The target was a DUF192 domain-containing protein from an Alphaproteobacteria bacterium.

Target sequence: MMKLMLPLYLVFAGCGEAADAPQTLPERVVQVGTTQVTAQTADDTDERAKGLMFVKRMPADEGMLFVWPEAEERSFWMRNTFIPLDLLYVSRGKVVSIIEGAKPHDETGLPSGKPADMVLEMNAGWVKAHGIRIGDTVTLK

Starting nanobody, numbered sequentially along the chain: DVQLQESGGGLVQAGGSLRLSCAASGSLSDFNAVGWWRQAPGKEREFVARITDSGDIKLADSVKGRFTISIDSAENTLALQMNRLKPEDTAVYYCFAFTERLYWGQGTQVTVSS

Here is the predicted structure of the unmutated complex.
């Protein structure tokens, strides 16, 4: 009984993101008042839980949009988040709460204070630079 | 849907102690963080203490050294041991838990008399 021994050369291309690496998500254009930004959109539980974790640098006009089908009171945190962020809590197309300058690595919860069906995260300072205020309209393009 | 229920509030003299408990309808180990906020009359709700899913504990500066937060995994309860209570600790104490949703209990009144 003769066994054919063929050397197997397997080339495995590593696919997918490492657990400790930034995610890449589909982008959408978001208009906040008169300002437009480009936001990666997190619309499922795993994407929203990871958020901007492990991001070391983000362009000034880019961010992340978190989307839910229903408005609920939210609490975000800065676990594994290396850059300081501004957070806009949004309900039914309006900014209802703003947190400016959330600190990197701070795992103290950041309550929305009101129900929100979207959250927009931008680099810290963005809200002030563009005069963003509670009540501003948020539209997805 | 998660329900949180506080117990253990009441009236205590300054210098005394109270232990608050929070029971959850879901497993406390399933949340990113669980903890306590409080609201004194005429004031905004303020952070007291929390435990994360990695076991990291944070206490507000105003309660460090006096309050201890813990989880009893066997009974699925969150506890706040409050020692050396001051009249300034008088507030409604709220249990909270969050993942991407934030859940609050109904609150339990703590009144510290001088």

All structures and outcomes described here were predicted by a structural model, and none was verified by measurement.

When Arg50Tyr+Thr52Val was introduced into the binder's CDR2 loop, far looser binding was predicted. In the parent sequence, Arg50 had hydrogen-bonded to the backbone of target Glu107, and Thr52 had rested against target Trp77. The mutant could not be placed reliably on the target, so its contacts offered no explanation, and the parent sequence was retained.

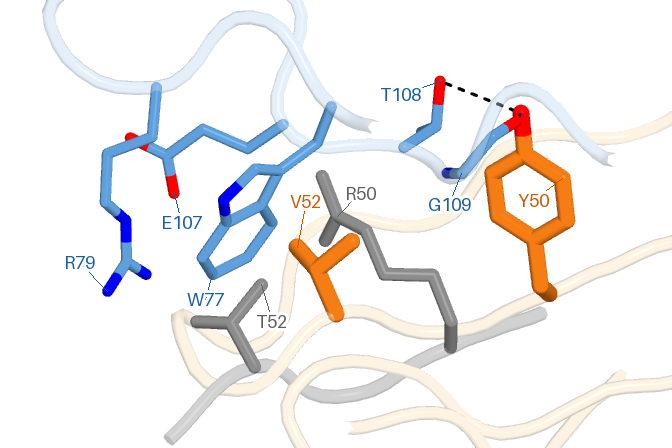
Arg50Tyr+Thr52Val near target Trp77, Glu107 and Thr108, with old side chains in gray, new ones in orange and target residues in blue. Dashes in these pictures mark polar contacts in a single prediction; some don't hold up in repeat predictions, and the text doesn't count them.

In terms of predicted binding, Phe98Gln+Glu100Trp made the binder far inferior to the parent sequence. In CDR3, Phe98 had covered target Ser75, Trp77 and Gly109, while Glu100 had formed a salt bridge with target Arg48 and a hydrogen bond with target Trp68. No dependable complex emerged, plausibly because an aromatic contact and a charge pair were removed together.

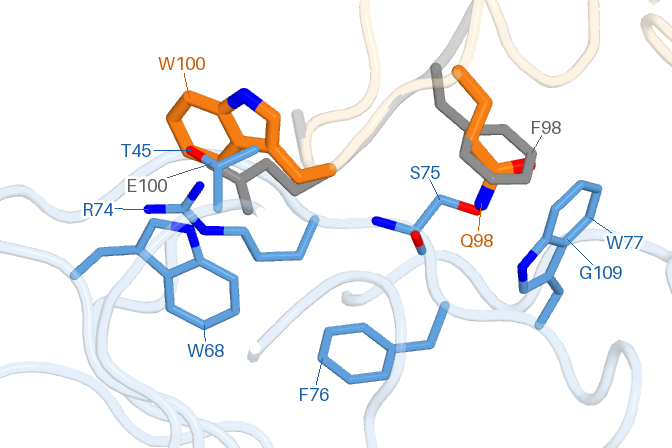
Phe98Gln+Glu100Trp overlaid on the parent pose, near target Trp68, Ser75 and Trp77.

Introducing Glu100Ile+Leu102Lys was predicted to lower binding sharply. Leu102 had shared a backbone hydrogen bond with target Glu73 and lain against target Glu73, Arg74, Ser75 and Pro111. The new pose was uncertain, but isoleucine could not replace the salt bridge of Glu100, and lysine may have brought a positive charge too near target Arg74.

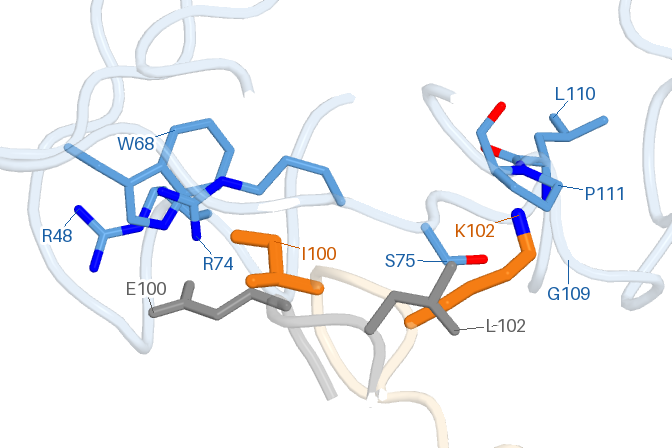
Glu100Ile+Leu102Lys overlaid on the parent pose, near target Arg48, Arg74 and Pro111.

With Lys58Glu+Phe98Ile, modelled binding became much looser. Lys58 in CDR2 had made a salt bridge with target Asp106 and a hydrogen bond with target Thr108. Although no clear pose was obtained, the charge reversal presumably turned attraction into repulsion, while isoleucine lacked the flat ring that had met target Trp77.

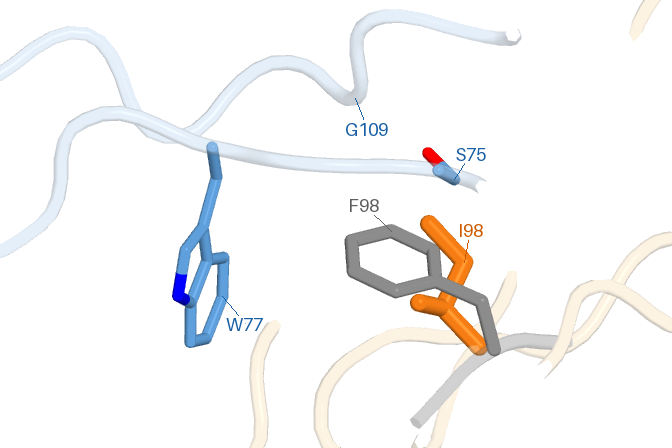
Phe98Ile overlaid on the parent pose, beside target Ser75, Trp77 and Gly109.

In computed binding, Asp53Ile+Leu102Asp left the binder far below the parent sequence. Asp53 in CDR2 had formed a salt bridge with target Arg79, which isoleucine could not maintain. The mutant's placement was unresolved, although an aspartate at position 102 might also have been repelled by target Glu73.

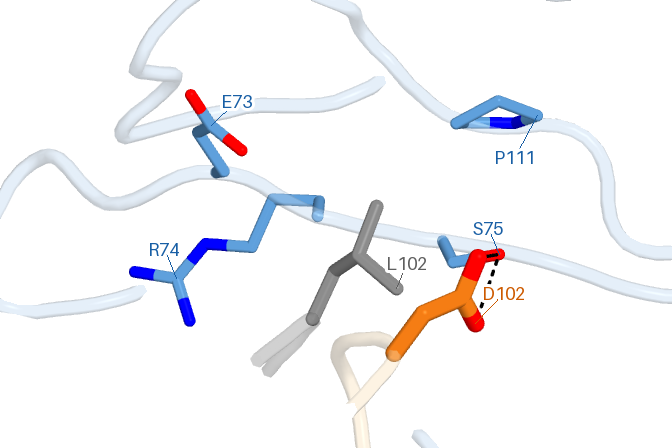
Leu102Asp beside target Glu73, Arg74, Ser75 and Pro111.

Introducing Phe98Ser+Leu102Phe lowered predicted binding. Both original side chains had touched target Ser75, and the mutant effectively moved an aromatic ring from one position to the other. It had no trustworthy pose, but serine may have left target Trp77 poorly covered, and phenylalanine may have fitted badly beside target Pro111.

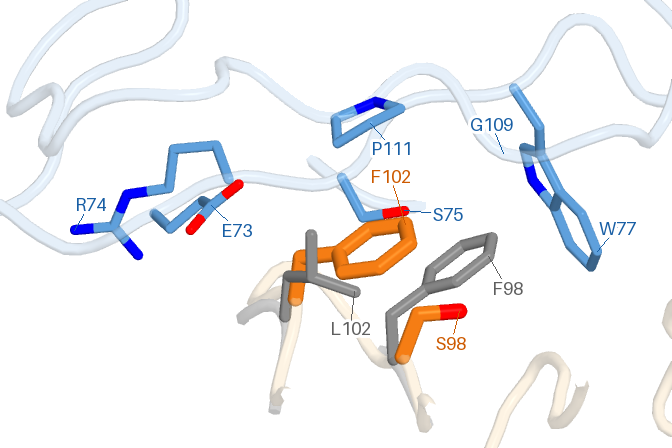
Phe98Ser+Leu102Phe near target Ser75, Trp77 and Pro111.

When Thr52Ile+Glu100Ile was introduced, the model gave much weaker binding. Two polar side chains became hydrocarbons, one formerly against target Trp77 and the other bonded to target Arg48 and Trp68. New contacts could not be assigned, though the loss of the Glu100 carboxylate was again a possible cause.

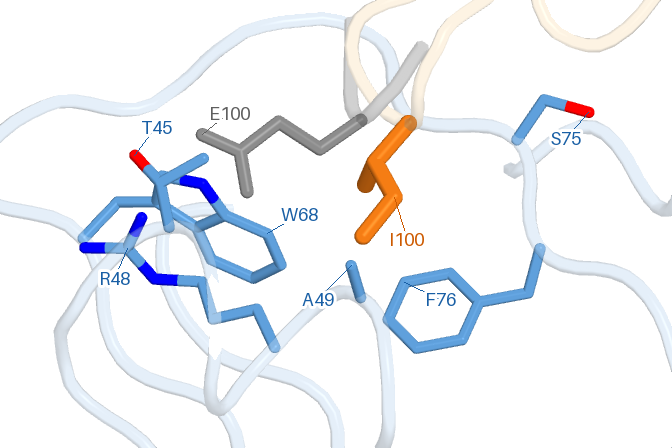
Glu100Ile near target Thr45, Arg48 and Trp68.

For predicted affinity, Thr52Tyr+Glu100Ala made the binder greatly inferior to the parent sequence. Alanine could form neither side-chain bond of Glu100, and tyrosine added bulk beside target Trp77. The binding geometry remained unsettled, so neither mutation could be blamed alone.

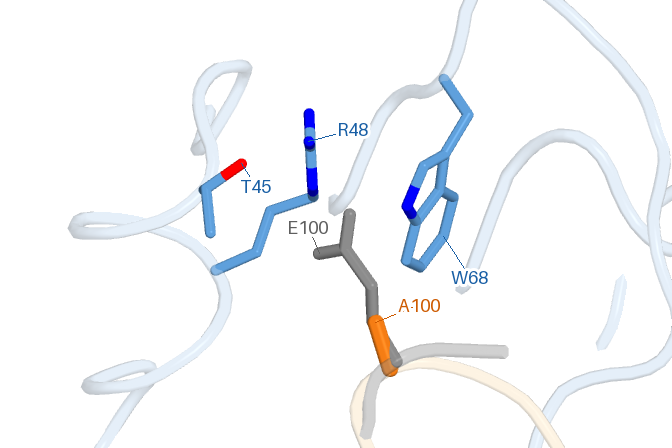
Glu100Ala overlaid on the parent pose, near target Thr45, Arg48 and Trp68.

Introducing Arg101Lys+Leu102Tyr greatly reduced computed binding. Arg101 in CDR3 had leaned against target Glu72, and lysine preserved its charge but not its flat guanidinium group. Tyrosine may have been too large for the site of Leu102, although no reliable structure was available to support this. The starting nanobody remained the parent sequence.

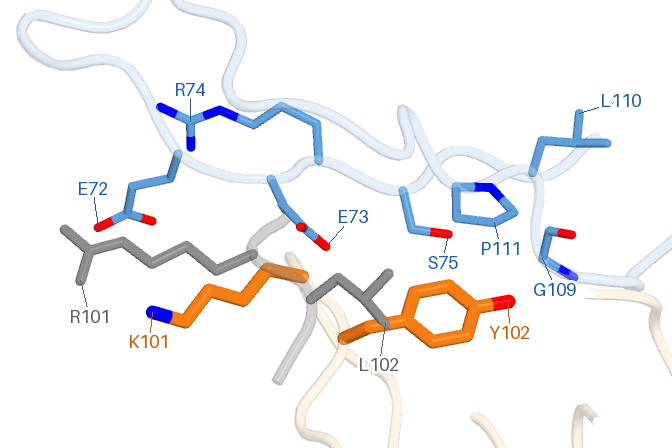
Arg101Lys+Leu102Tyr near target Glu72, Glu73 and Pro111.

With Arg50Ile+Asp53Asn, tighter binding was predicted. Position 50 exchanged its hydrogen bond to the backbone of target Glu107 for packing against target Thr108, and Asn53 held target Arg79 through a hydrogen bond in place of a salt bridge. The binder shifted, its Ser54 gaining a hydrogen bond to target Arg79 and its Lys58 settling against target Thr108. These gains may have outweighed the losses, and both mutations were carried forward.

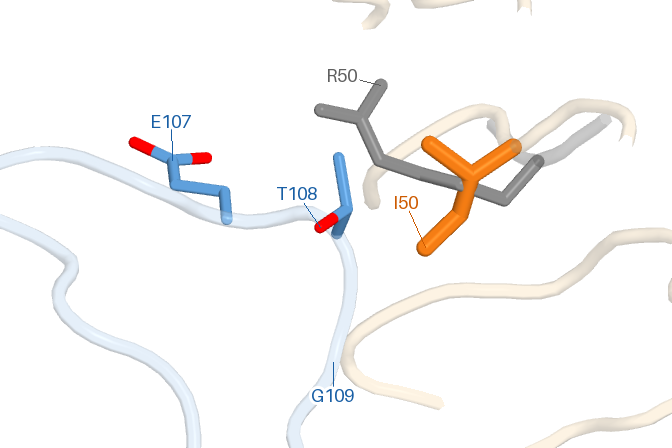
Arg50Ile beside target Glu107, Thr108 and Gly109.

In terms of modelled binding, Asn32His+Leu102Asn was far inferior to the new parent sequence. Asn32 in CDR1 had lain against target Trp77. The mutant found no convincing orientation, perhaps because histidine disturbed that contact or because polar asparagine was a poor substitute for leucine beside target Pro111.

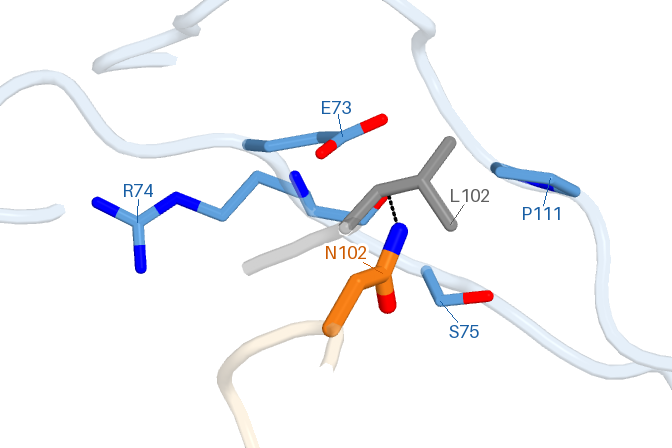
Leu102Asn beside target Glu73, Arg74, Ser75 and Pro111.

Introducing Phe98Trp+Thr99Asn raised predicted binding. Trp98 remained against target Ser75 and Trp77, while position 99, which had only grazed target Ser75, made no persistent contact. Binder Glu100 lost its packing against target Trp68 but gained contact with target Thr45 and a backbone hydrogen bond to target Arg74. Either the broader ring or an adjustment of CDR3 could have been responsible, and both mutations entered the parent sequence.

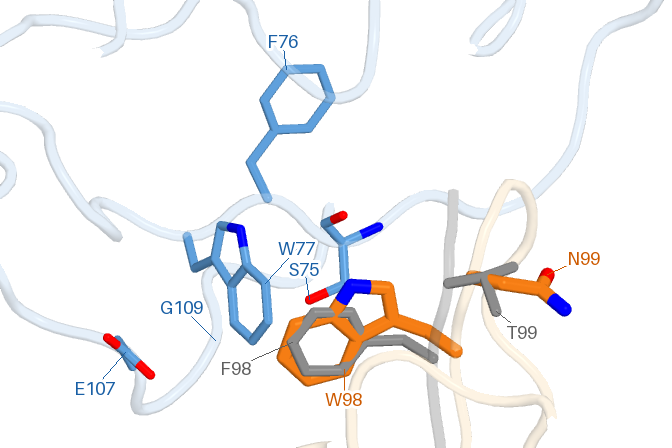
Phe98Trp+Thr99Asn near target Ser75, Phe76 and Trp77.

When Asn53Asp+Leu102Ala was introduced, computed binding tightened. The return to Asp53 restored the salt bridge with target Arg79. Ala102 no longer reached target Ser75 or Pro111, but it still touched target Glu73 and Arg74 and kept its backbone hydrogen bond. Binder Phe96 took up the vacated contacts, which may have offset the shorter side chain. Both mutations were kept.

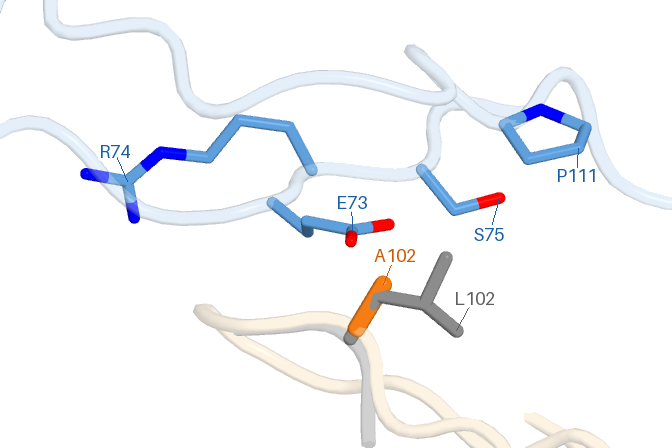
Leu102Ala beside target Glu73, Arg74, Ser75 and Pro111.

In expected affinity, Thr52Pro+Glu100Gln put the binder far behind the parent sequence. The pose shifted, and Pro52 left target Trp77, only brushing target Arg79 and Glu107. Gln100 made a backbone hydrogen bond with target Ser75 but lost the links to target Thr45, Arg48, Trp68 and Arg74. Because glutamine resembles glutamate in shape, this suggested that the charge mattered, although proline could also have distorted CDR2.

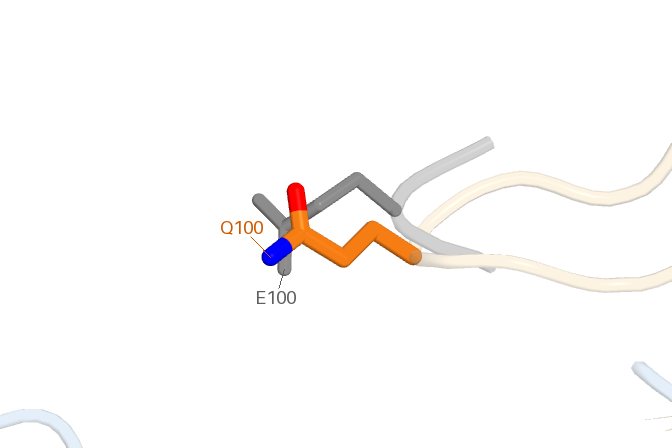
Glu100Gln, with the parent binder overlaid on the new pose.

Introducing Ile50Ser+Phe96Asp was predicted to raise binding. Ile50 had touched target Thr108, and Phe96 target Ser75 and Pro111, yet neither replacement made a lasting contact. Instead, binder Trp98 gained packing against target Phe76 while losing a hydrogen bond to the backbone of target Ser75. Binder Glu100 traded its contacts with target Thr45 and Arg74 for packing against target Trp68 and a backbone hydrogen bond with target Ser75. These exchanges did not clearly explain the gain. The mutant became the parent sequence.

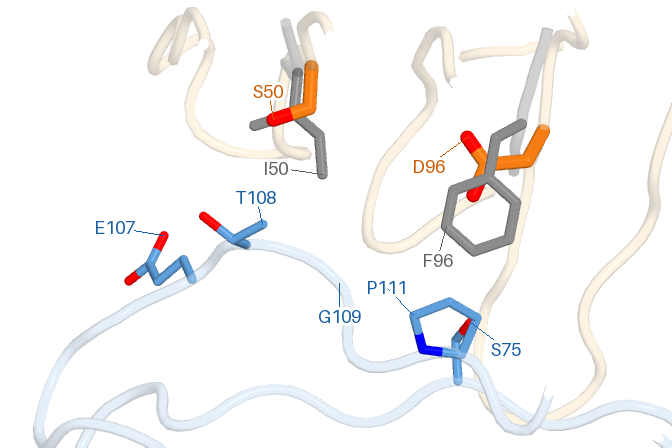
Ile50Ser+Phe96Asp near target Ser75, Thr108 and Pro111.

With Asn32Gln+Ala102Leu, modelled binding held about steady. Gln32 met target Trp77 as asparagine had, and Leu102 regained target Ser75 and Pro111, while binder Glu100 reversed its preceding exchange of contacts. The added leucine surface appeared to bring little net benefit, and the parent sequence was left unchanged.

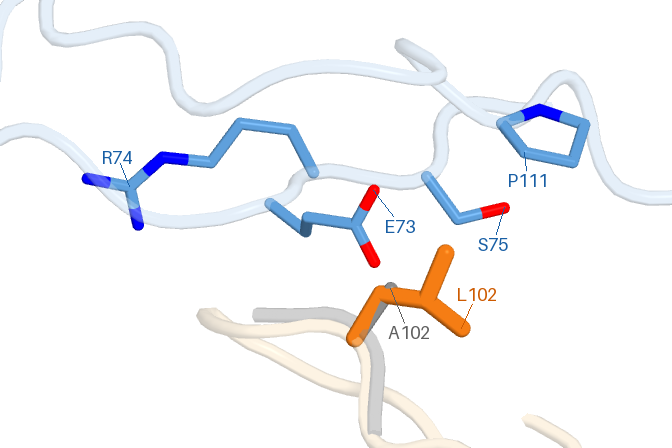
Ala102Leu beside target Glu73, Arg74, Ser75 and Pro111.

In terms of predicted binding, Asp96Phe+Ala102Arg made the binder much worse than the parent sequence. Asp96 had made no stable contact, whereas Ala102 had sat against target Glu73 and Arg74. The mutant could not be positioned with confidence. Since earlier complexes had accommodated Phe96, the long, charged arginine was the likelier cause.

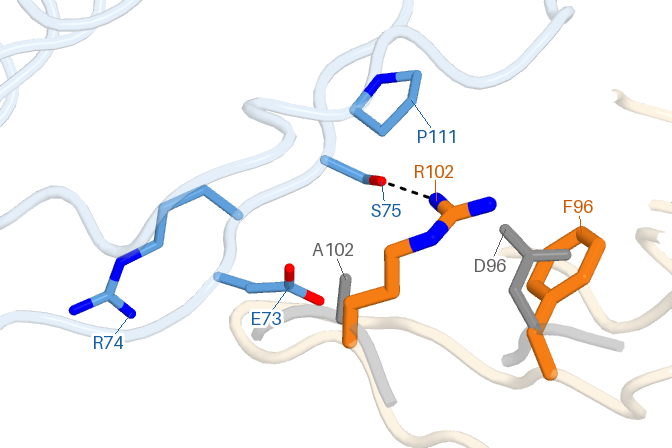
Asp96Phe+Ala102Arg near target Glu73, Arg74, Ser75 and Pro111.

Introducing Ser54Asp+Asp56Glu left computed binding essentially intact. In CDR2, Asp54 turned a marginal contact with target Arg79 into a salt bridge, but lay near the like charge of target Glu107. Glu56 made no regular contact, ending a similar proximity between Asp56 and that glutamate. The electrostatic effects may have cancelled, and neither mutation was adopted.

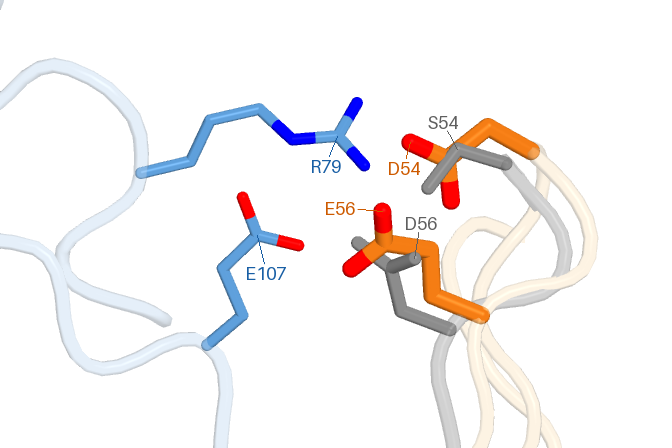
Ser54Asp+Asp56Glu near target Arg79 and Glu107.

The best design overall therefore carried Arg50Ser+Phe96Asp+Phe98Trp+Thr99Asn+Leu102Ala. Its interface was modelled with confidence, and it was predicted to bind far better than the starting nanobody.

Final sequence: DVQLQESGGGLVQAGGSLRLSCAASGSLSDFNAVGWWRQAPGKEREFVASITDSGDIKLADSVKGRFTISIDSAENTLALQMNRLKPEDTAVYYCDAWNERAYWGQGTQVTVSS

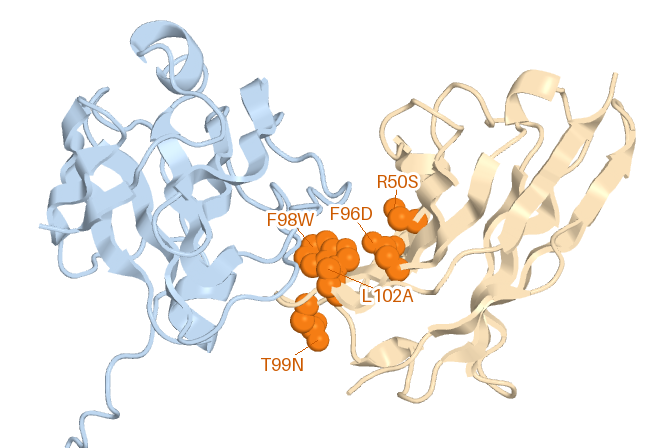
The final complex, with the target in pale blue, the binder in pale orange and side chains differing from the start as orange spheres.

Taken together, the predictions favored a binder whose CDR3 lay along target Glu72 to Trp77, with backbone hydrogen bonds to target Glu73 and Ser75. They favored a large aromatic residue at binder position 98, against target Ser75, Phe76, Trp77 and Gly109, and glutamate at position 100, facing target Arg48 and Trp68. At position 102 they accepted a modest aliphatic side chain, either alanine or leucine. Around this core, binder Asp53, Lys58 and Arg101 complemented the charges of target Arg79, Asp106 and Glu72, respectively. Binder Asn32 and Thr52 flanked target Trp77, and the framework aromatics Trp37, Phe47 and Trp104 covered the target loop around Thr108 and Pro111. Binder positions 50, 96 and 99 could be small and polar without steady contact.

The predictions disfavored mutants that removed the charge at binder position 100 or the ring at 98, replaced Thr52, reversed the charge of Lys58, or placed a charged, polar or aromatic residue at 102. Because every mutant carried a pair of mutations, these preferences remained inferences about the individual positions.